Designing a minibinder against a pirin family protein

The binder in this study covers a patch of loops and strands on a pirin family protein from an uncultured Jatrophihabitans species. The patch mixes hydrophobic side chains with several glycines and a few polar residues. The binder is a helical miniprotein of 66 residues.

Target sequence: MIVRAGERFRTDTPDYVTLHCFSSGAHYDADRLAWGPVVAVDEHLVPPGGGFDWHPHRGVHIVSWVLNGALRHKDSTGAVHSVEPGQLFVQSTGDGLRHRETNASDATPLRMVQIMVLGVAAQSAGAADVPAQVGPVTVDVVQGAVHVADGLVFGTRGSRAGDLSDEDTALDGEALVLHMTEAASPAPS

Starting binder sequence: MDELFGKRIEELGIKNYTEEDLSALYIVFKILLKYERGFLTKEELVEHAKKDPDAFDRFVEILKKQ

Every structure and outcome here is computed, so the verdicts reflect predictions rather than measured affinities. Each design makes one replacement in the parent sequence, meaning the best binder so far, and is compared with it.

1. Problem: The binder's Asp52, in a loop after the third helix, rests against the target's Tyr28 and hydrogen bonds to it. What does D52G do? Solution: The replacement is predicted to be harmful, and the parent sequence stays. No reliable binding arrangement emerges. Glycine removes the side chain and makes the loop more flexible, either of which could loosen the hold on Tyr28.

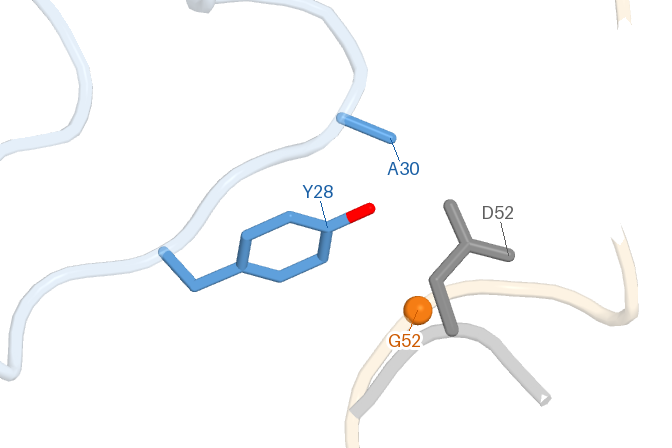
D52G near the target's Tyr28 and Ala30, with the old side chain in gray, the new one in orange and target residues in blue. Here and below, any dashes link polar atoms that lie close in one sampled model; the text goes by what most predictions agree on, which may be fewer bonds.

2. Problem: Phe39, in the binder loop between the second and third helices, lies against the target's Val39, Val60 and Met116. How does F39W fare? Solution: This design scores below the parent sequence and is set aside. Its placement on the target is uncertain. Tryptophan is also aromatic, but its double ring may be too large for this hydrophobic spot.

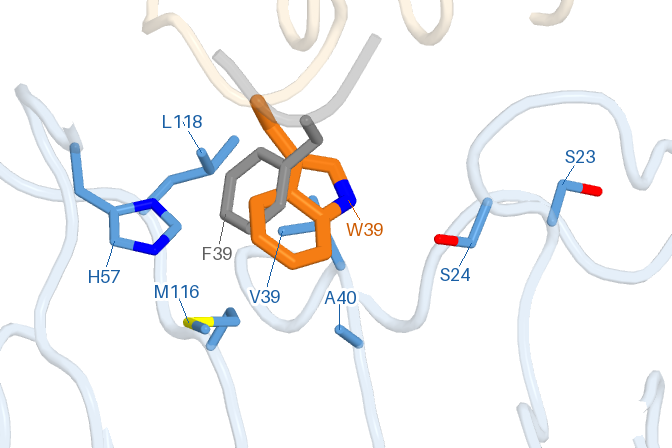
F39W with nearby target residues, including Val39, Met116 and Leu118.

3. Problem: His48, on the binder's third helix, touches the target's Tyr28. What follows from H48Y? Solution: It is predicted to boost binding, and this design becomes the parent sequence. Tyr48 contacts the target's Ser23, His27 and Tyr28 and hydrogen bonds to the backbone of Ser24, Gly25 and His27. The binder's Lys34 also gains a bond to the target's Val39 backbone. Tyrosine's longer reach probably brings its hydroxyl to backbone groups that histidine misses.

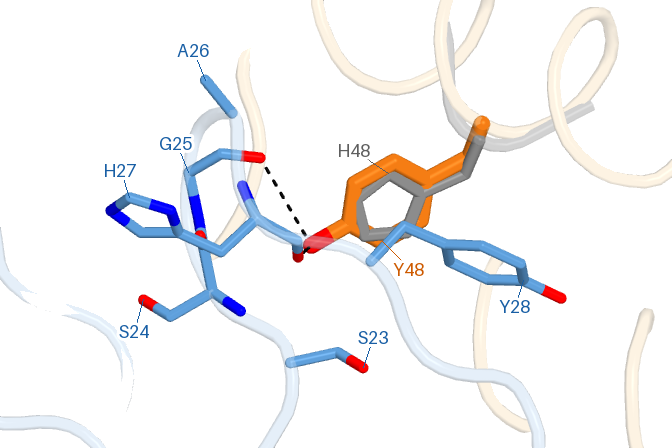
H48Y beside the target loop running from Ser23 to Tyr28.

4. Problem: Glu44, also on the third helix, sits against the target's Gly25. What happens when E44K reverses its charge? Solution: The replacement is predicted to impair binding and is dropped. Lys44 touches both Gly25 and Ala26, while the binder's Leu33 loses contact with the target's Leu118. That loss may matter, though the contacts do not show why this position would prefer glutamate.

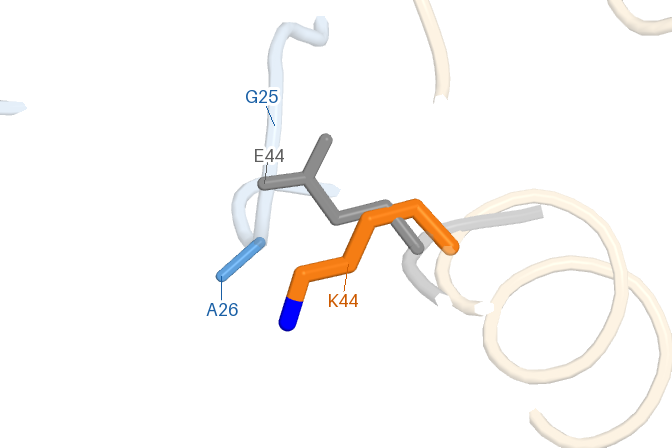
E44K next to the target's Gly25 and Ala26.

5. Problem: Lys34, on the binder's second helix, leans on the target's Leu33 and hydrogen bonds to the backbone of Ser23, Leu33 and Val39. What is the effect of K34L? Solution: The design scores far below the parent sequence, so lysine stays. Leu34 touches only the target's Val39, and the binder's Met1 leaves the target's Gly36. A likely cause is that leucine has no amino group to donate hydrogen bonds to backbone carbonyls.

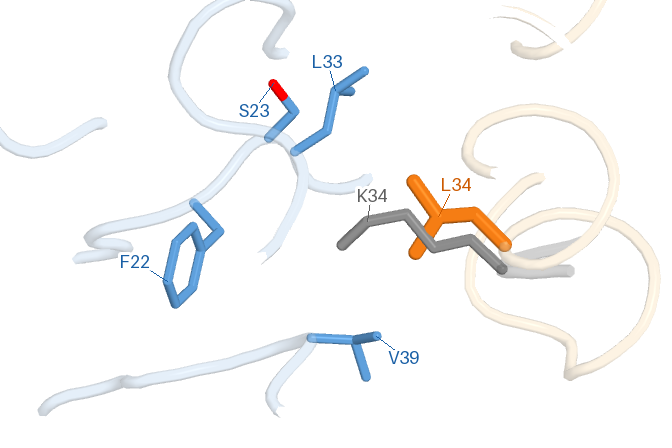
K34L among the target's Phe22, Ser23, Leu33 and Val39.

6. Problem: The binder's Leu40, in the loop before the third helix, contacts the target's Gly25. How does the shorter side chain of L40V compare? Solution: The replacement is predicted to be helpful and joins the parent sequence. Val40 only grazes Gly25, but the binder's Phe39 now forms a backbone-to-backbone hydrogen bond with that glycine. The binder's Glu44 touches the target's Ala26 and bonds to its backbone, while Tyr48 loses the target's Ser23. The smaller residue may let the two loops settle closer together.

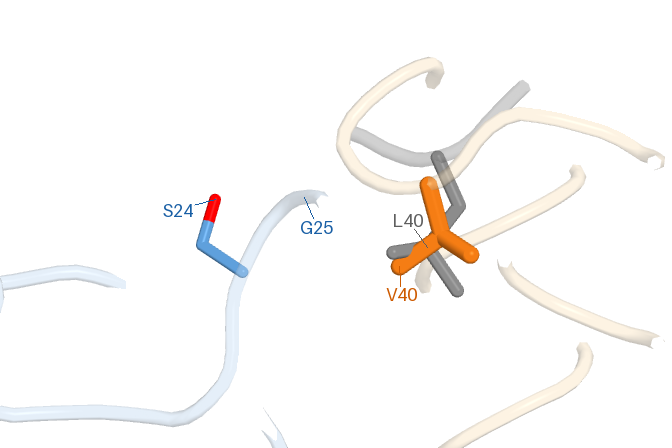
L40V beside the target's Ser24 and Gly25.

7. Problem: Phe5, on the binder's first helix, has no consistent contact with the target. What does adding a hydroxyl through F5Y do? Solution: This design scores above the parent sequence and takes its place. Tyr5 meets the target's Ala34, Gly36 and Leu118 and hydrogen bonds to the Gly36 backbone. The binder's Met1 trades Leu118 for the target's Trp35 and Met180, and its Leu4 reaches Gly36. The new hydrogen bond plausibly anchors this end of the binder.

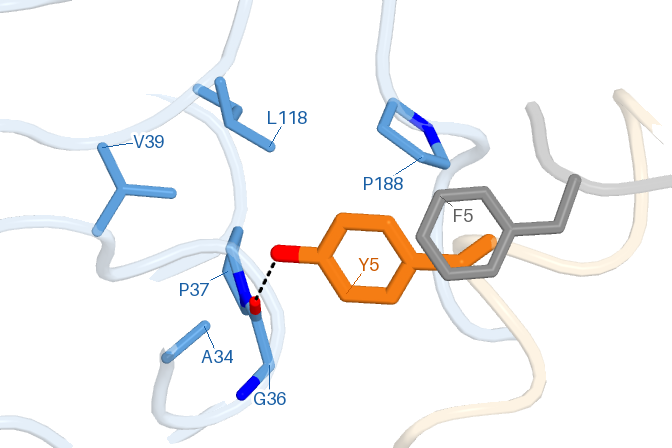
F5Y with neighboring target residues, including Ala34, Gly36 and Leu118.

8. Problem: The binder's Val40 makes only glancing contact with the target's Gly25. What comes of V40Q? Solution: It is predicted to diminish binding sharply, and valine stays. The binder can no longer be placed with confidence. Leucine and valine both allow a defined complex, so glutamine's polarity or extra length may disturb the loop that faces Gly25.

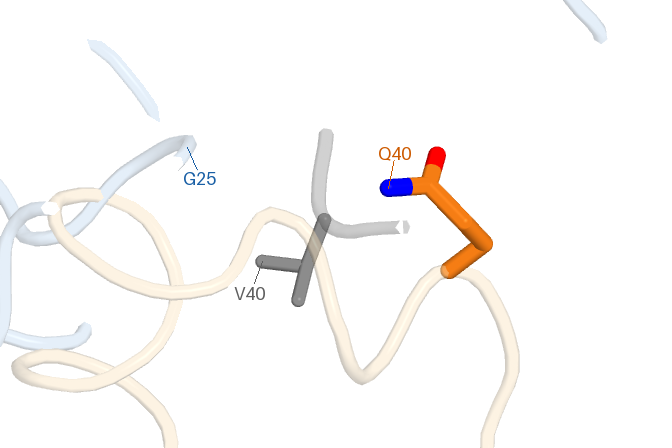
V40Q near the target's Gly25, with the variant overlaid on the earlier design's pose.

9. Problem: The binder's Lys34 still bonds to the backbone of the target's Ser23, Leu33 and Val39. How does an aromatic ring do here, in K34F? Solution: The replacement is predicted to be very harmful and is discarded. The modelled complex has no dependable geometry. Phenylalanine, like leucine, cannot supply lysine's side-chain hydrogen bonds, which suggests that hydrophobic bulk is a poor substitute for them.

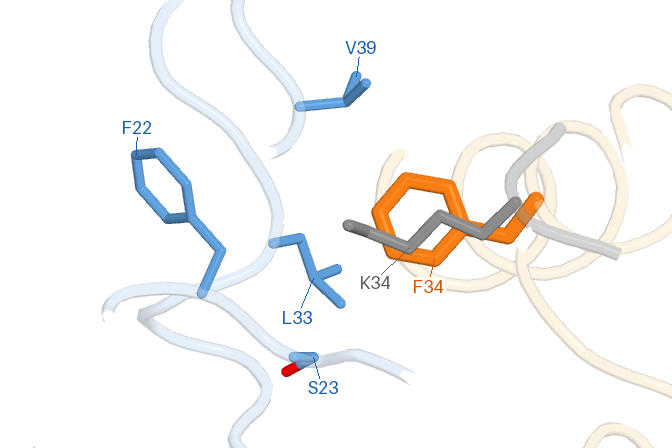
K34F surrounded by the target's Phe22, Ser23, Leu33 and Val39.

10. Problem: Ile31, on the binder's second helix, touches the target's Tyr28 and Leu33. What happens when I31A trims it back? Solution: The change is predicted to be harmless, scoring about level with the parent sequence, which is kept. Ala31 just brushes the target's Leu33, and the binder's Ile27 picks up the target's Ala30. Either that contact compensates or Ile31 contributes little to begin with.

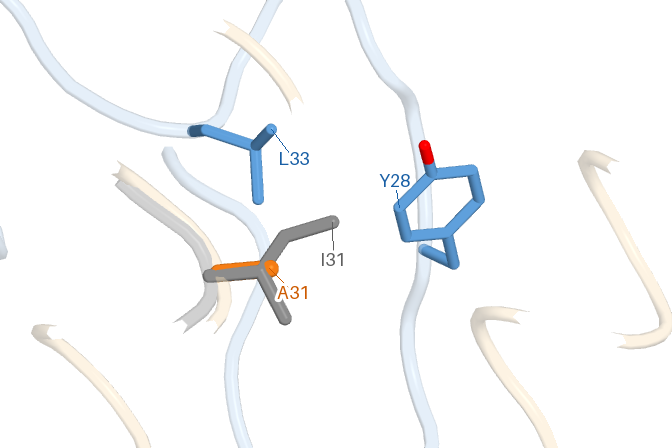
I31A facing the target's Tyr28 and Leu33.

11. Problem: Met1, at the binder's amino terminus, lies against the target's Trp35, Gly36 and Met180. What does M1V change? Solution: It is predicted to impair binding, so methionine remains. Val1 makes no lasting contact, and the binder's Leu4 and Tyr5 lose the target's Gly36 and Leu118, respectively. New contacts with the target's Ser23 and Gly25 elsewhere do not make up the difference. Valine is probably too short to hold the terminus against this surface.

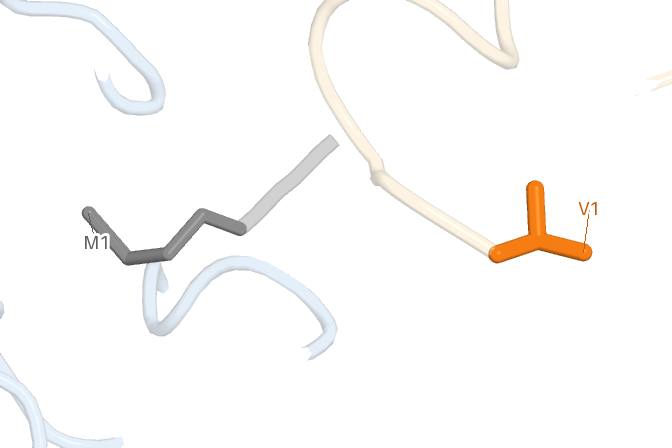
M1V, with the old binder overlaid on the new pose and no target residue near enough to draw.

12. Problem: The binder's own Leu33, on its second helix, contacts the target's Leu118. How does L33N fare? Solution: The design scores far below the parent sequence and is not kept. It yields no trustworthy docking position. Asparagine is close to leucine in size but polar, so it likely makes a poor partner for the hydrocarbon side chain of Leu118.

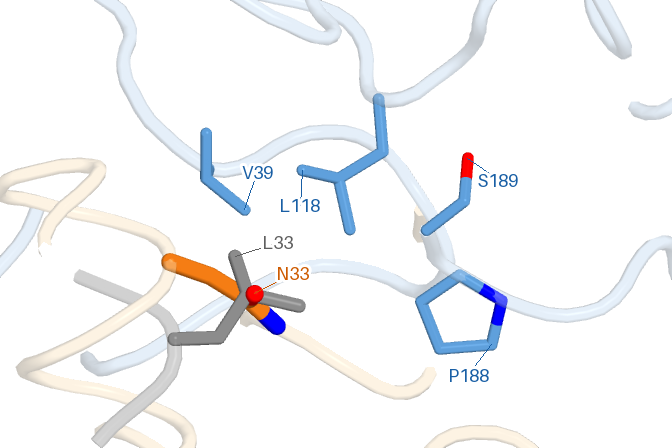
L33N near the target's Val39, Leu118, Pro188 and Ser189, with the variant overlaid on the earlier design's pose.

13. Problem: The binder's Asp52 both touches and hydrogen bonds to the target's Tyr28. What does a hydrophobic side chain do there, in D52L? Solution: The replacement is predicted to diminish binding greatly, and aspartate stays. As with glycine, the binder's position is unresolved. Leucine offers similar bulk to aspartate, which points to the missing carboxylate as the likely problem.

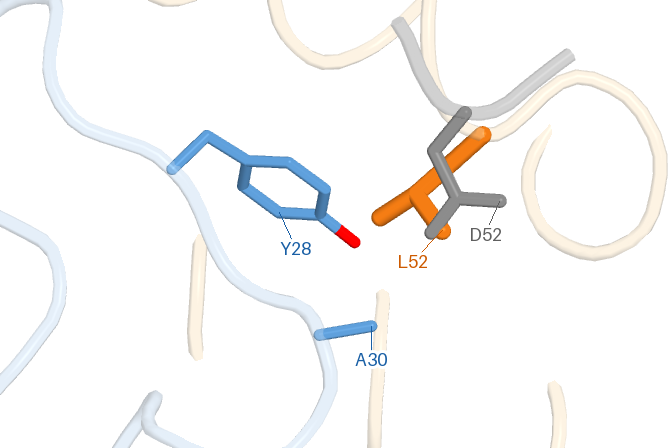
D52L beside the target's Tyr28 and Ala30.

14. Problem: Arg37, on the binder's second helix, rests against the target's Arg58, bringing like charges close together. What is the result of R37Y? Solution: This design scores below the parent sequence and is left behind. Tyr37 contacts the target's Arg58, Gly59 and Leu118, and the binder's Tyr48 regains the target's Ser23. However, the binder's Leu4 loses Gly36 and its Tyr5 loses Leu118. Unsettling the first helix may cost more than removing the charge repulsion gains.

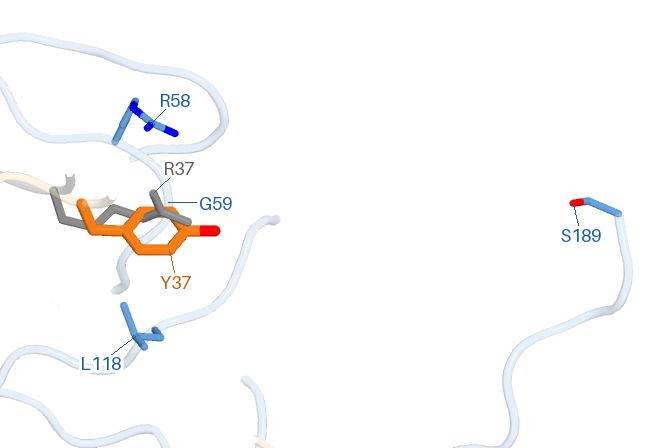
R37Y among the target's Arg58, Gly59, Leu118 and Ser189.

15. Problem: The binder's Tyr5 contacts the target's Ala34, Gly36 and Leu118 and bonds to the Gly36 backbone. How does Y5E compare? Solution: The replacement is predicted to be harmful, so tyrosine is retained. Glu5 finds no stable partner, and the binder's Met1 comes away from the target's Trp35, Gly36 and Met180, although Tyr48 recovers the target's Ser23. Phenylalanine also fails to engage here, so the site appears to need both ring and hydroxyl.

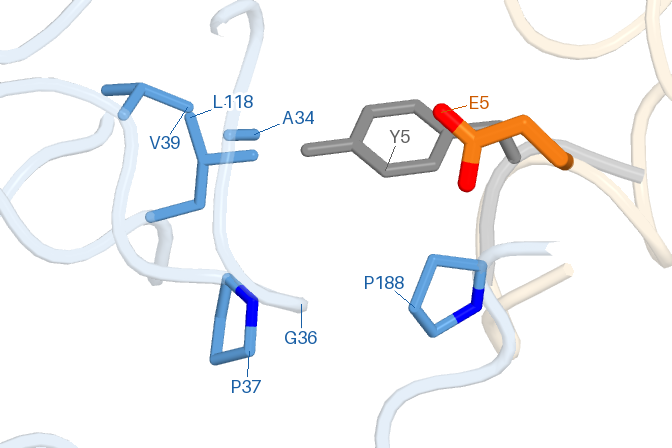
Y5E with target residues including Ala34, Gly36 and Leu118.

16. Problem: Leu4, on the binder's first helix, touches the target's Gly36, Pro37 and Pro186. What does its isomer do, in L4I? Solution: The predicted effect is neutral, and the parent sequence is unchanged. Ile4 keeps Gly36 and Pro37 but misses Pro186. That last contact seems dispensable when a similar hydrophobic side chain covers the rest.

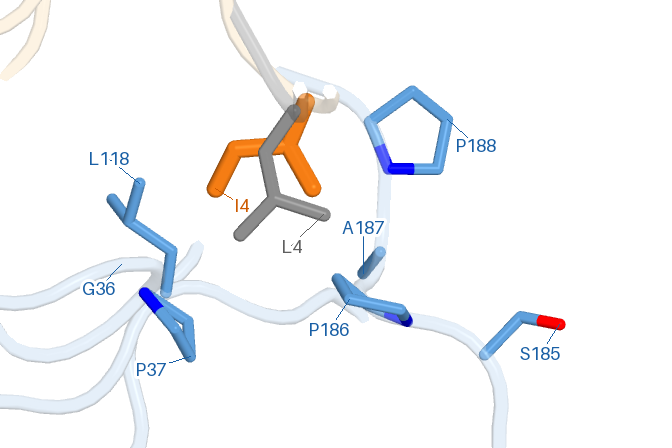
L4I near target residues including Gly36, Pro37 and Pro186.

17. Problem: The binder's Asp52 remains hydrogen bonded to the target's Tyr28. What follows from the compact, branched side chain of D52V? Solution: It is predicted to impair binding severely and is not carried forward. Val52 hardly reaches Tyr28, and the binder shifts. Its Tyr48 gains the target's Ser23, but Leu4 leaves the target's Gly36 and Pro37, and Tyr5 loses its bond to Gly36. Glycine, leucine and valine all lack a side-chain hydrogen bond acceptor, which may be their shared weakness.

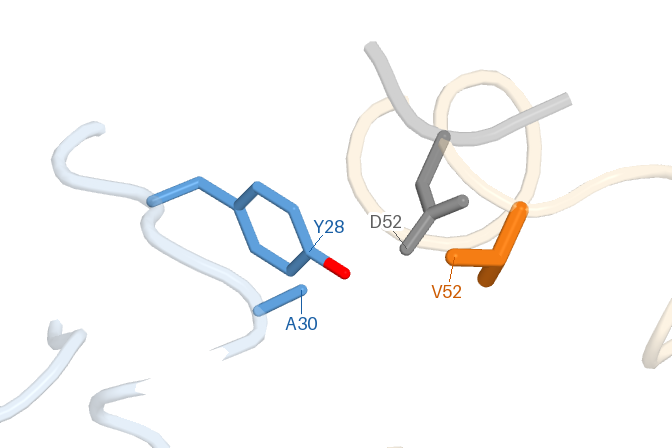
D52V next to the target's Tyr28 and Ala30.

18. Problem: Ile27, on the binder's second helix, lies against the target's Leu33. What is the effect of I27T? Solution: The replacement is predicted to be harmless but brings no clear gain, so isoleucine stays. Thr27 makes only faint contact with the target's Tyr28 and Leu33. Close hydrophobic contact at this position is apparently not essential.

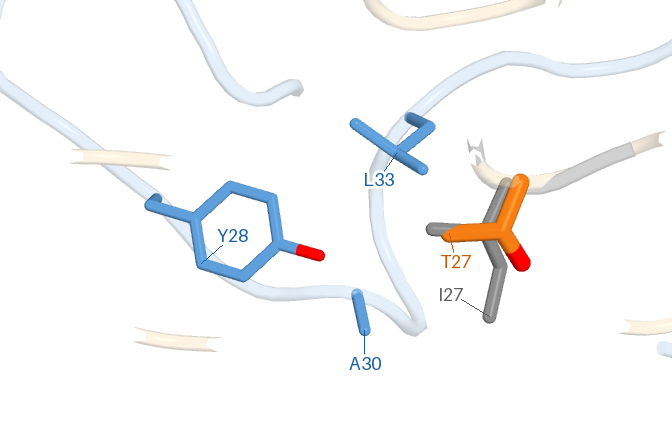
I27T facing the target's Tyr28, Ala30 and Leu33.

The best design overall is design 7, which carries H48Y, L40V and F5Y. It scores far above the starting binder, and its interface is predicted with confidence.

Final binder sequence: MDELYGKRIEELGIKNYTEEDLSALYIVFKILLKYERGFVTKEELVEYAKKDPDAFDRFVEILKKQ

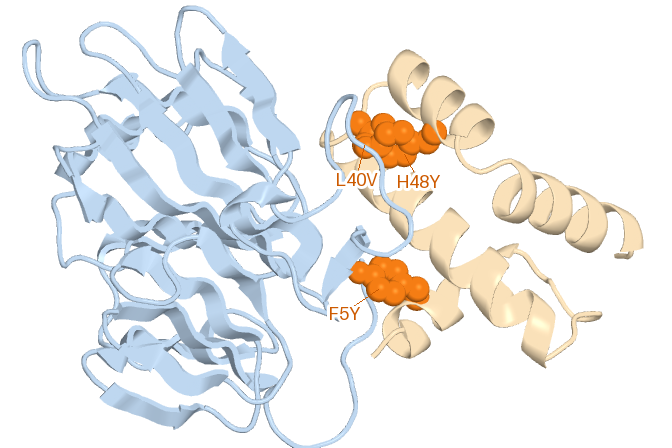
The final complex, with the target in pale blue, the binder in pale orange and the side chains that differ from the start as orange spheres.

For this target, the predictions favor hydrogen bonds to exposed backbone, supported by well-fitted hydrophobic contacts. On the binder, that means tyrosine at position 48 for the target's Ser24 to His27 loop, tyrosine at 5 for Gly36, and lysine at 34 for the backbone of Ser23, Leu33 and Val39. Aspartate at 52 supplies a partner for the target's Tyr28, and a small nonpolar valine at 40 seems to let the binder's own backbone reach Gly25.

The favored hydrophobic residues are methionine at binder position 1 against the target's Trp35 and Met180, leucine at 33 against Leu118, and phenylalanine at 39 against Val39, Val60 and Met116. Binder positions 4, 27 and 31 each tolerate the one alternative tried.

The predictions argue most strongly against hydrophobic replacements at binder positions 34 and 52 and against polar amides at 33 and 40. They also disfavor valine at 1, glutamate at 5, tryptophan at 39 and glycine at 52. Tyrosine at 37 and lysine at 44 each touch more of the target than the residue they replace yet score lower, so a new contact is best judged alongside what the rest of the interface loses.